# A nanobody against bacterial arsenate reductase

Target, bacterial arsenate reductase: MRIFYYLSTCQTCKRIIKDLDLNDSIQRIDIKKTPINRDQLNYLYKIEGSYENLINKRAKLFKTPGLRNKALEENDYKKLLLEHYTFLKRPVLAYDNNLFIGNSSNVIIKMKKFLSEQ

Starting nanobody, numbered sequentially along its chain: EVQLVESGGGLVQPGGSLTLSCAASGFTYKVGFTAWYRQAPGKKRELVAGIDVLGYTTYMDSVKGRFTISRDNAKNSVYLQMNSLRAEDTAVYYCARQINLDADGPDPTYSWGQGTLVTVSS

Backbone model:
Amino acid sequence: MRIFYYLSTCQTCKRIIKDLDLNDSIQRIDIKKTPINRDQLNYLYKIEGSYENLINKRAKLFKTPGLRNKALEENDYKKLLLEHYTFLKRPVLAYDNNLFIGNSSNVIIKMKKFLSEQ
Amino acid sequence: EVQLVESGGGLVQPGGSLTLSCAASGFTYKVGFTAWYRQAPGKKRELVAGIDVLGYTTYMDSVKGRFTISRDNAKNSVYLQMNSLRAEDTAVYYCARQINLDADGPDPTYSWGQGTLVTVSS
Repeated sequence: MRIFYYLSTCQTCKRIIKDLDLNDSIQRIDIKKTPINRDQLNYLYKIEGSYENLINKRAKLFKTPGLRNKALEENDYKKLLLEHYTFLKRPVLAYDNNLFIGNSSNVIIKMKKFLSEQ
Repeated sequence: EVQLVESGGGLVQPGGSLTLSCAASGFTYKVGFTAWYRQAPGKKRELVAGIDVLGYTTYMDSVKGRFTISRDNAKNSVYLQMNSLRAEDTAVYYCARQINLDADGPDPTYSWGQGTLVTVSS
């Protein structure tokens, strides 16, 4: 499975896409238009081992009074990831058994190196 | 556009009960965070109860055990069951719902209903 998950309204995602040389074998999914489904989330979890590590903790929905101060568990994070696209960290490159999550410089450098070696 | 319509307010005796309703329209998403606020004359508006996207609830201390917030996603509605009402519960009750769903960034912004008056008096 070779998928690049991004958010079309995210300027950082747009810059990263310009920097990457994604070939035609990699499907690009705009998570706003096509939110991840249960099967896709299960695939990401199988590689990552934690739903919390997939969560965008900057999401405005996460900052409500009920969620802002609540200690959440893995099942809570799973539910959030399926409830709304804003909770997923972006971008995400899933390339077979390799997973690259987020937009930090270190992650993007690793992603570019990985793609150049394929 | 989002609209919120409260109903169910009225005059009730101490110890009585009321159910407030908040019907939302104009959403294309599942029900997000919704809360009830109240404002008594000469007082600041205060959070009474809230229900988040996961269904977790929060209550101000003085209403715990007496008030229950609930949600019906099929009707796009949120309810406040108010039991064992006291004179101090007299206020205009407002429904508020988060409207900035799509972006990262600062604190949530809310849409507000026009309010429904609750009067608890002998």

Every structure and outcome described here was computed, and none was confirmed by experiment.

## The CDR2 and CDR3 loops

Round 1 made three substitutions in the nanobody's CDR3, N100F, L101Y and A103T, and the variant scored below the starting design. Together they added aromatic bulk and a branched side chain to a short stretch of loop. Neither design could be placed reliably on the target, so no contact explained the difference. The starting design remained the template, the best design so far and the basis for the next round.

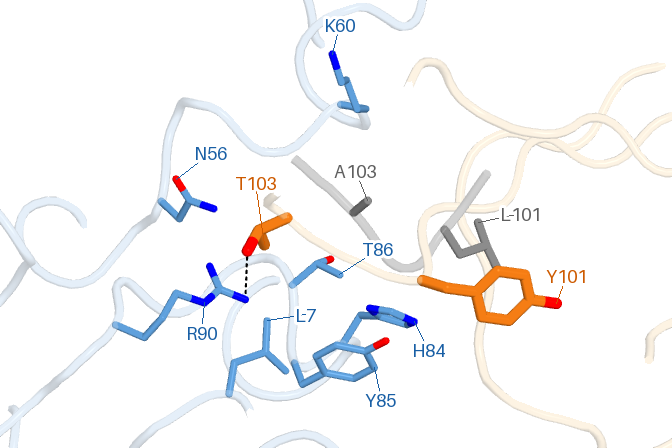
L101Y and A103T near target K60, H84, Y85 and T86, with old side chains in gray, new ones in orange and target residues in blue. Dashes in these pictures mark polar contacts in a single prediction; only those that persist from model to model count as bonds in the text.

In round 2, the CDR2 substitution D52N was predicted to bind worse. Asparagine kept the approximate shape of aspartate while removing its charge, but with the binding geometry still uncertain, the loss could not be traced to a target residue.

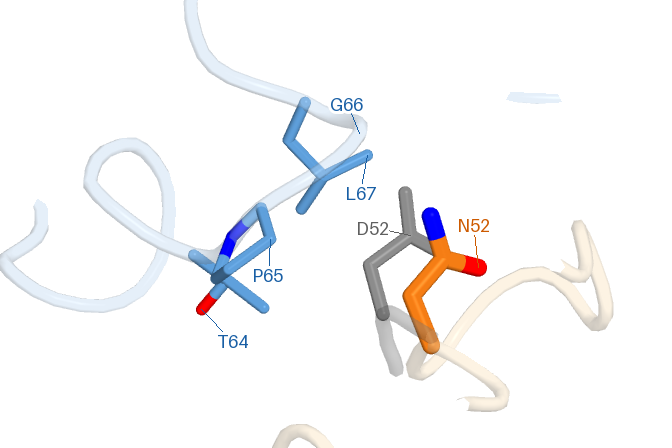
D52N beside target T64, P65, G66 and L67.

Round 3 combined G105L and Y110R in CDR3, and the predicted effect was negative. A flexible glycine became a bulky leucine, and an aromatic ring gave way to a positive charge. Again no dependable complex emerged to show which change mattered.

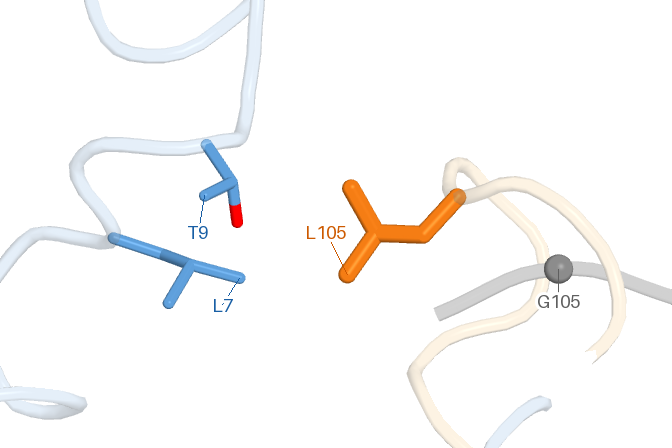
G105L near target L7 and T9, with the old binder laid onto the new pose.

L54F in CDR2 and G105K in CDR3, paired in round 4, scored below the template. The former enlarged a hydrophobic side chain, and the latter put a long, charged one where there had been none. The nanobody's position stayed unresolved, and both were discarded.

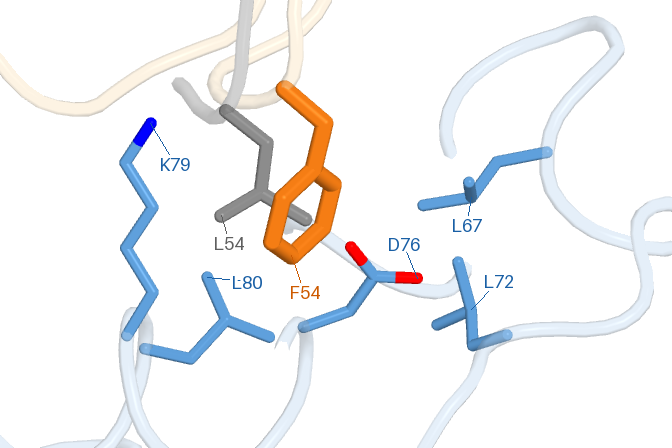
L54F among target L67, L72, D76, K79 and L80.

Round 5 introduced A103S in CDR3, and this variant was predicted to bind better. The nanobody now took up a well-defined position, with S103 grazing target R58, A59, K60 and T86. A small hydroxyl group may have suited these largely polar surroundings, although such light contacts did not fully explain the gain. The variant became the template.

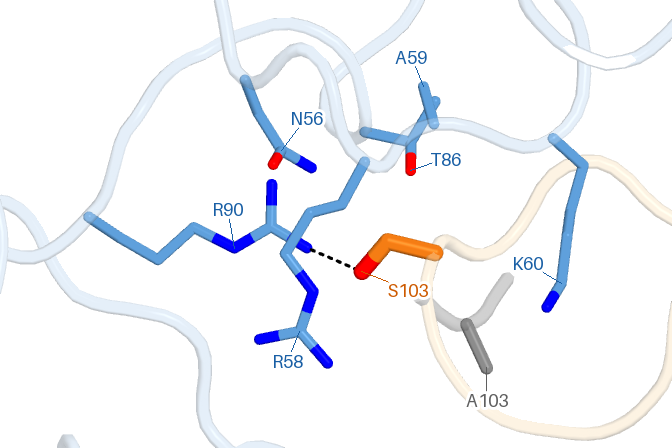
A103S with target N56, R58, A59, K60, T86 and R90.

## Around target L67 and Y85

Round 6 tried D52N on the new template, with a negative predicted effect. The binder's D52 had rested against target L67, and with asparagine there the complex was no longer well defined. Contact with a leucine offered no clear reason for the charge to matter.

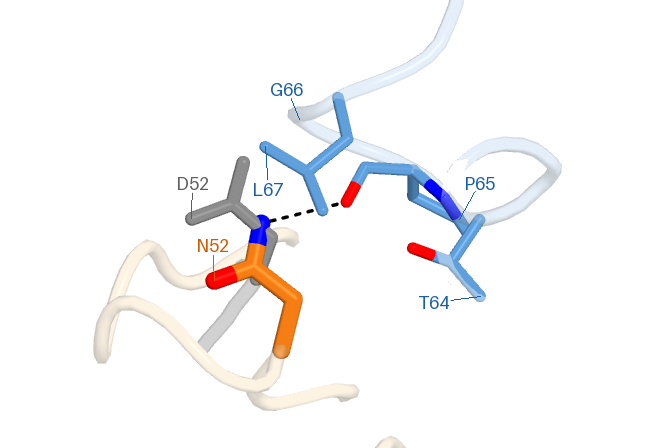
D52N alongside the target segment from T64 to L67.

In round 7, F33D in CDR1 accompanied L101E and S103D in CDR3, and the variant scored far below the template. The binder's F33 had covered target T64, P65 and G66, while its L101 had leaned on target H84 and formed a backbone hydrogen bond to target T86. With these residues and the lightly engaged S103 all made acidic, the placement became unreliable. Putting carboxylates at hydrophobic contacts was a plausible cause, since charged groups are costly to remove from water, but no substitution could be singled out.

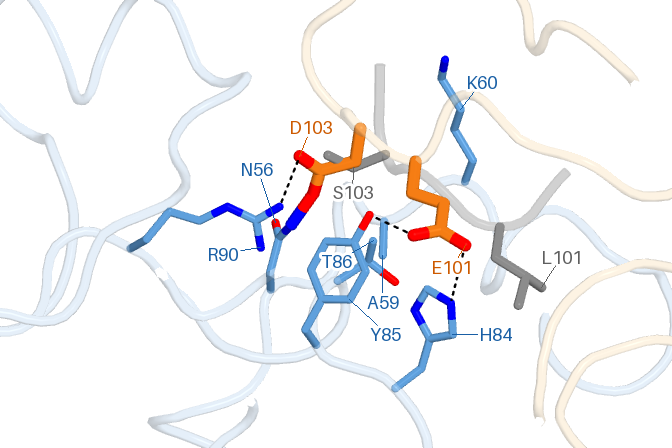
S103D and L101E near target K60, H84, Y85 and T86.

Round 8 brought D102Q and P108N into CDR3, a pair predicted to bind much worse. In the template, D102 lay against target Y85 and hydrogen-bonded to it, and P108 sat against target K63 and T64. None of these contacts could be assigned with confidence afterward. Losing the acid, the backbone restraint of proline, or both may have unsettled the loop.

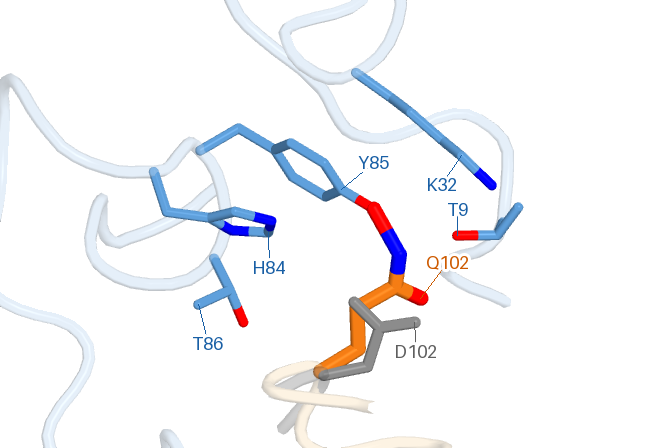
D102Q with target K32, H84, Y85 and T86.

Round 9 changed all three loops through G32Y, D52Y and D102L, and the predicted effect was strongly negative. The binder's G32 had only brushed target L61, and its D52 had met target L67, so tyrosines may have been too large for these sites. Leucine at binder position 102 also had no side-chain group to hydrogen-bond with target Y85. The variant lacked a settled orientation, leaving these explanations open.

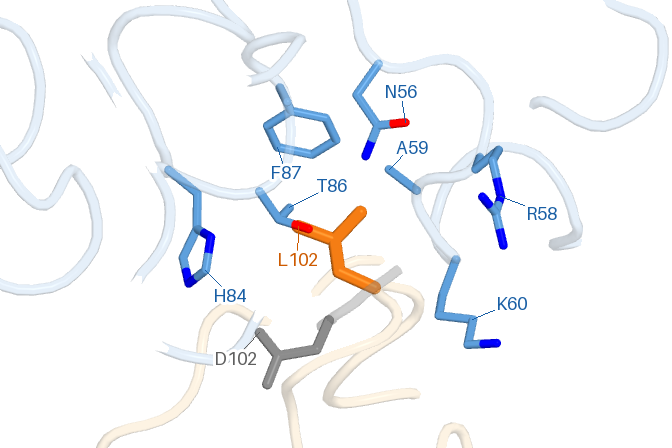
D102L near target K60, H84, T86 and F87, with the variant laid onto the earlier design's pose.

## The target's R58 to G66 stretch and D76 to L80 helix

The round 10 variant, carrying F33H in CDR1 and D104E in CDR3, scored below the template. Histidine offered a smaller, more polar ring where phenylalanine had met target T64, P65 and G66. Glutamate lengthened an acid that had just reached target R58 and K60. The resulting complex was too uncertain to reveal new contacts, and either substitution could have been responsible.

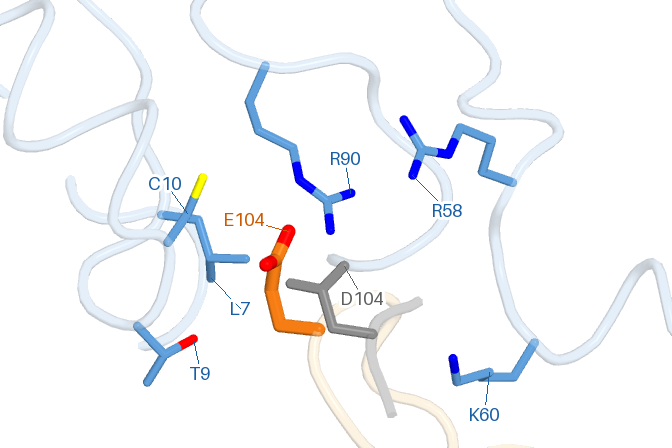
D104E with target residues including R58, K60 and R90.

Round 11 tested P106Y alone, which was predicted to bind far worse. This CDR3 proline had made only glancing contact with target K60, yet replacing it left the nanobody without a reliable placement. So small a contact could hardly account for the loss. More likely, proline helped to shape the loop, or the tyrosine ring could not be accommodated.

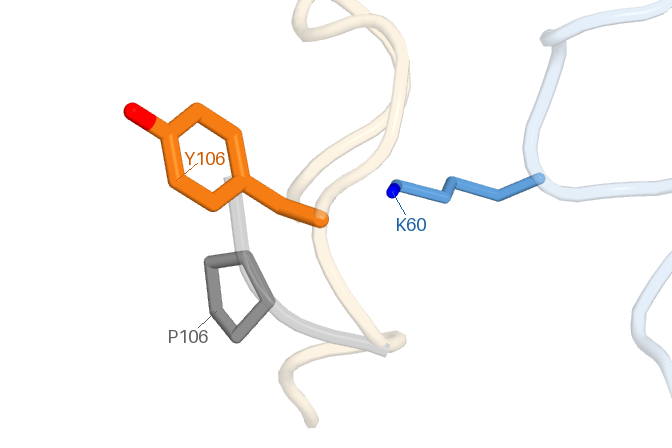
P106Y beside target K60.

For L54V in CDR2 with S103I in CDR3, in round 12, the predicted effect was large and negative. The binder's L54 had nestled against D76, K79 and L80 on a target helix, which the shorter valine may have failed to reach. Isoleucine meanwhile put hydrophobic bulk where serine had skimmed target R58, A59, K60 and T86. No trustworthy arrangement remained to distinguish the two effects.

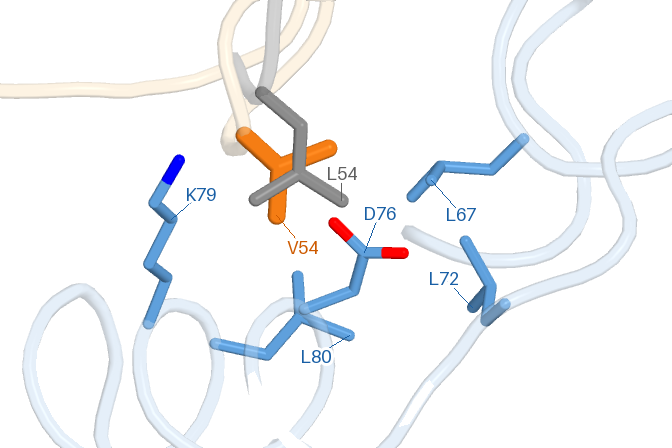
L54V facing target L67, L72, D76, K79 and L80.

Round 13 placed P108D and Y110L near the end of CDR3, and the design was predicted to bind worse. It gave up the proline that had lain against target K63 and T64, along with a tyrosine at the fringe of target T64 and P65, and its own contacts were uncertain. As in round 8, the result was consistent with a role for the binder's P108 without isolating it.

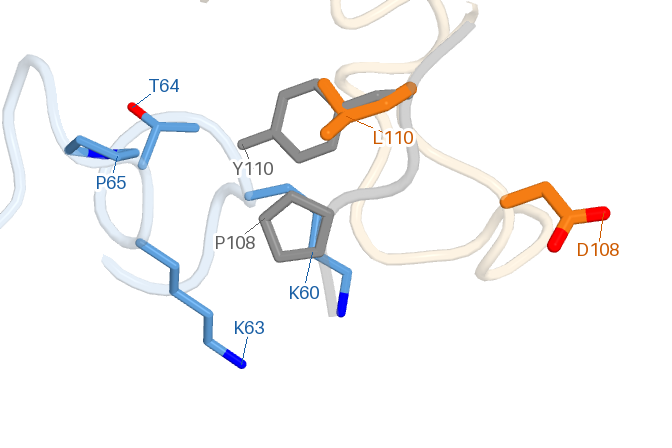
P108D and Y110L near target K60, K63, T64 and P65, with the variant laid onto the earlier design's pose.

In round 14, the single CDR1 substitution F33V scored far below the template. Phenylalanine had spread across target T64, P65 and G66, whereas the valine variant found no well-defined position. Because valine is also hydrophobic, the site appeared to need the reach and flat face of a nonpolar ring. That reading also fitted the aspartate and histidine variants, though both had carried other changes. The template still differed from the start only by A103S.

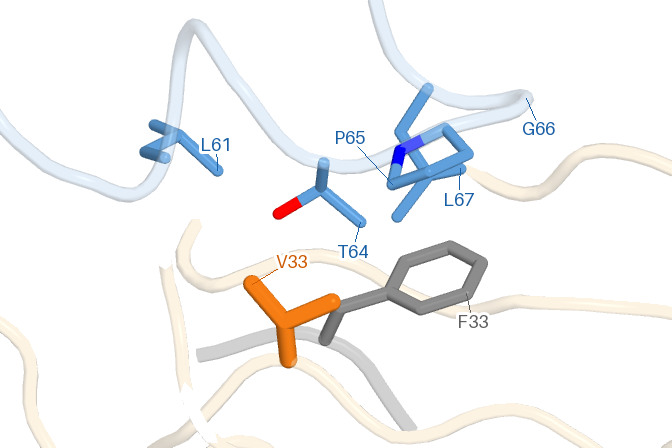
F33V with target L61, T64, P65, G66 and L67.

## Around target K60 and K70

Round 15 combined N100D and D102E in CDR3, and the predicted effect was positive. Where the binder's N100 had scarcely met target K60, D100 formed a salt bridge with it. Its E102 retained the packing and hydrogen bond with target Y85 and, being one methylene longer than aspartate, also reached target K32 in a salt bridge. Both acids thus found complementary charges, a likely source of the gain.

Elsewhere, binder Q98 and the backbone of binder S103 gained hydrogen bonds to the backbone of target K60, and binder L54 settled against target L67. The binder's F33 lost its contact with target G66, as did its P108 with target T64. Both substitutions entered the template.

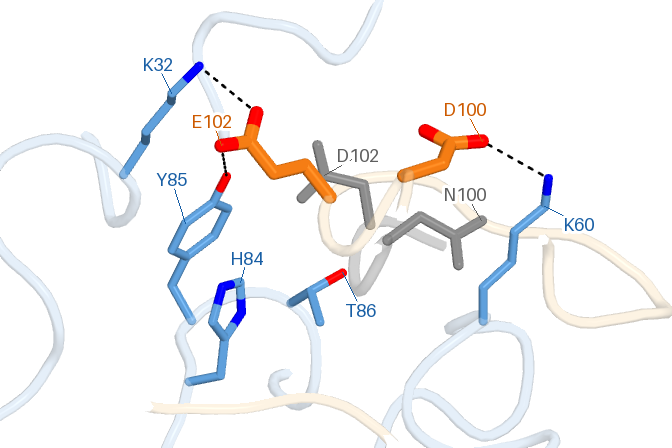
D102E and N100D with target K32, K60, H84, Y85 and T86.

P108Y followed in round 16 and was predicted to bind much worse. The CDR3 proline had still rested on target K63, and with tyrosine the complex became poorly defined. This time the position was tested alone. Since variants with asparagine, aspartate and tyrosine had all lost ground, the compact, backbone-restraining ring of proline seemed to be the useful feature.

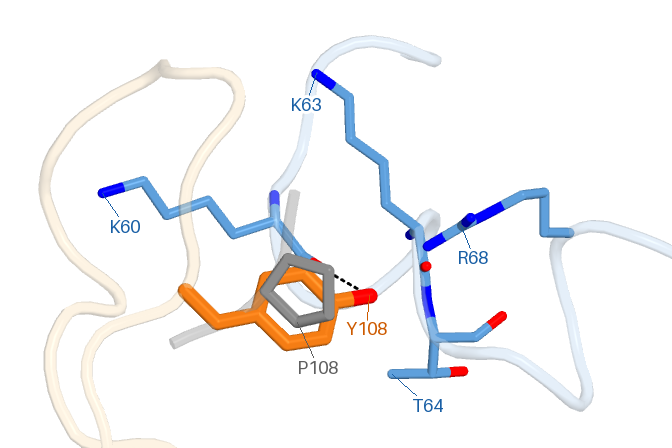
P108Y near target K60, K63, T64 and R68.

Round 17 joined Y56Q in CDR2 to D107E in CDR3, and the pair scored above the template. The binder's Y56 had lain against target K70 and D76, hydrogen-bonding to the latter. Glutamine let go of D76 but stayed against K70 and hydrogen-bonded to it. In CDR3, D107 had only skirted target K60 and R68, whereas E107 formed a salt bridge with R68. Binder V53 also gained packing against target L67 and F87. The longer acid was a plausible source of the improvement, but its share was not isolated, and both substitutions were carried forward.

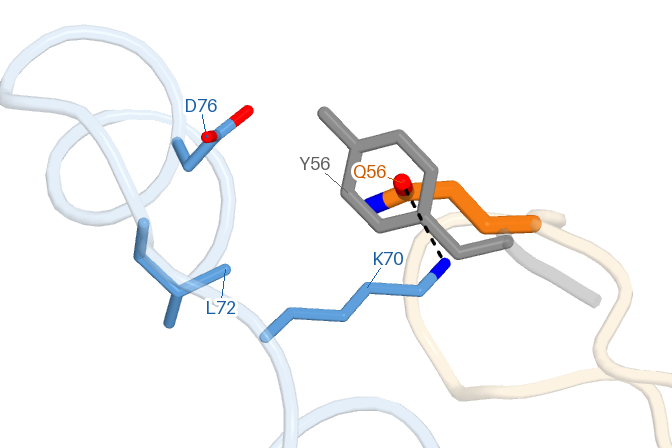
Y56Q beside target K70, L72 and D76.

Round 18 made Y29H in CDR1 together with D52N and the reversion Q56Y in CDR2, and the variant was predicted to bind better. The binder's Y29 had had no consistent partner, while H29 lightly touched target H84. Its D52, by then in a salt bridge with target K70, became an asparagine that hydrogen-bonded to the backbone of target P65. The restored Y56 exchanged glutamine's contacts with target K70 for packing and a hydrogen bond with target D76.

Binder T58 and P108 gained packing against target P65 and T64, respectively, while binder V53 lost it with target L67 and F87, and binder S103 with target K60. An amide can donate a hydrogen bond to a backbone carbonyl, which a carboxylate cannot. However, D52N alone had scored below the template in rounds 2 and 6, so either its value depended on the surrounding sequence or its companions outweighed a cost. All three substitutions were kept.

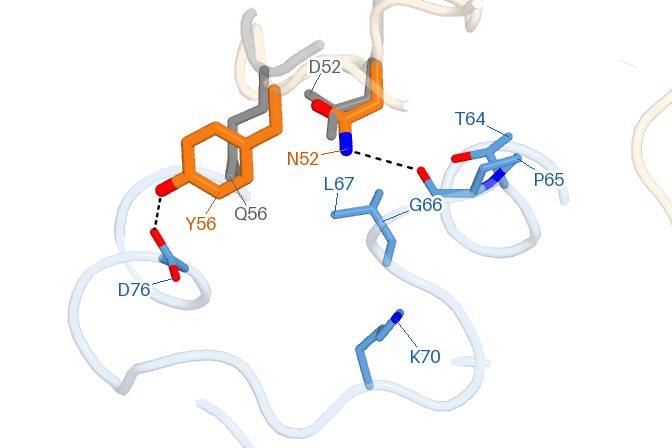
D52N and Q56Y with target residues including P65, L67, K70 and D76.

In round 19, the CDR3 reversion D100N had a negative predicted effect. The salt bridge with target K60 dwindled to a faint contact, and binder T109 lost its hydrogen bond to the same lysine. New packing of binder Y56 on target K70 and binder L101 on target H84 did not compensate. Because aspartate and asparagine are nearly the same size, the comparison pointed to the charge itself, and the template kept D100.

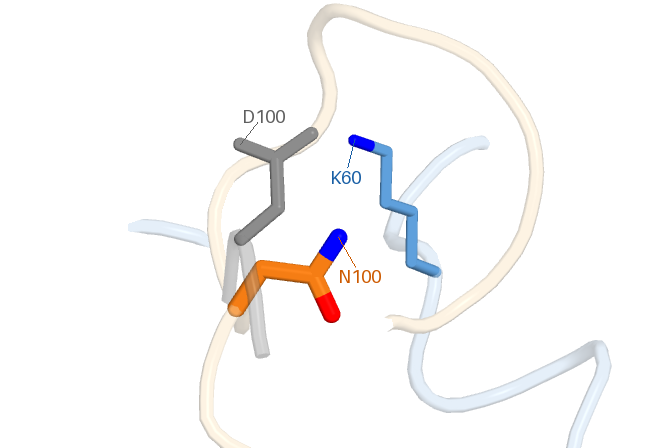
D100N beside target K60.

## The whole interface

The best design came from round 18 and scored far above the start, with a confidently predicted interface. It carried Y29H, D52N, N100D, D102E, A103S and D107E.

Final nanobody: EVQLVESGGGLVQPGGSLTLSCAASGFTHKVGFTAWYRQAPGKKRELVAGINVLGYTTYMDSVKGRFTISRDNAKNSVYLQMNSLRAEDTAVYYCARQIDLESDGPEPTYSWGQGTLVTVSS

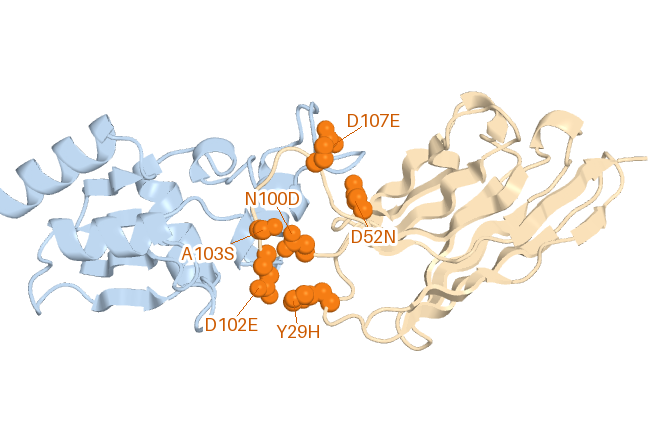
The whole final complex, with the target in pale blue, the binder in pale orange and side chains that differ from the start as orange spheres.

The predictions favored an acidic CDR3 matched to the target's lysines and arginines. Binder D100 paired with target K60, E102 with target K32, D104 with target R58 and R90, and E107 with target R68. Of these acids, only D100 was tested in isolation, while the longer glutamates at 102 and 107 each arrived with another substitution. The same loop fared best with a small serine at 103 and prolines at 106 and 108, and its S103 and G105 formed backbone hydrogen bonds with target K60 and R58, respectively.

Outside CDR3, the favored binder laid a nonpolar aromatic ring, F33, over target T64 and P65, and set a leucine, L54, against target L67, D76, K79 and L80. Hydrogen-bonding side chains at binder positions 52 and 56 met target P65 and D76, although the evidence for N52 and Y56 was mixed and H29 was never tested alone.

The predictions argued most clearly against shrinking the binder's F33 to valine, replacing P106 or P108 with tyrosine, and neutralizing D100. Combined substitutions also cautioned against bulk at binder positions 103 and 105 and against acids in place of hydrophobic contacts. Negative charge appeared to help where it could reach a positive partner while leaving the packing and loop shape intact.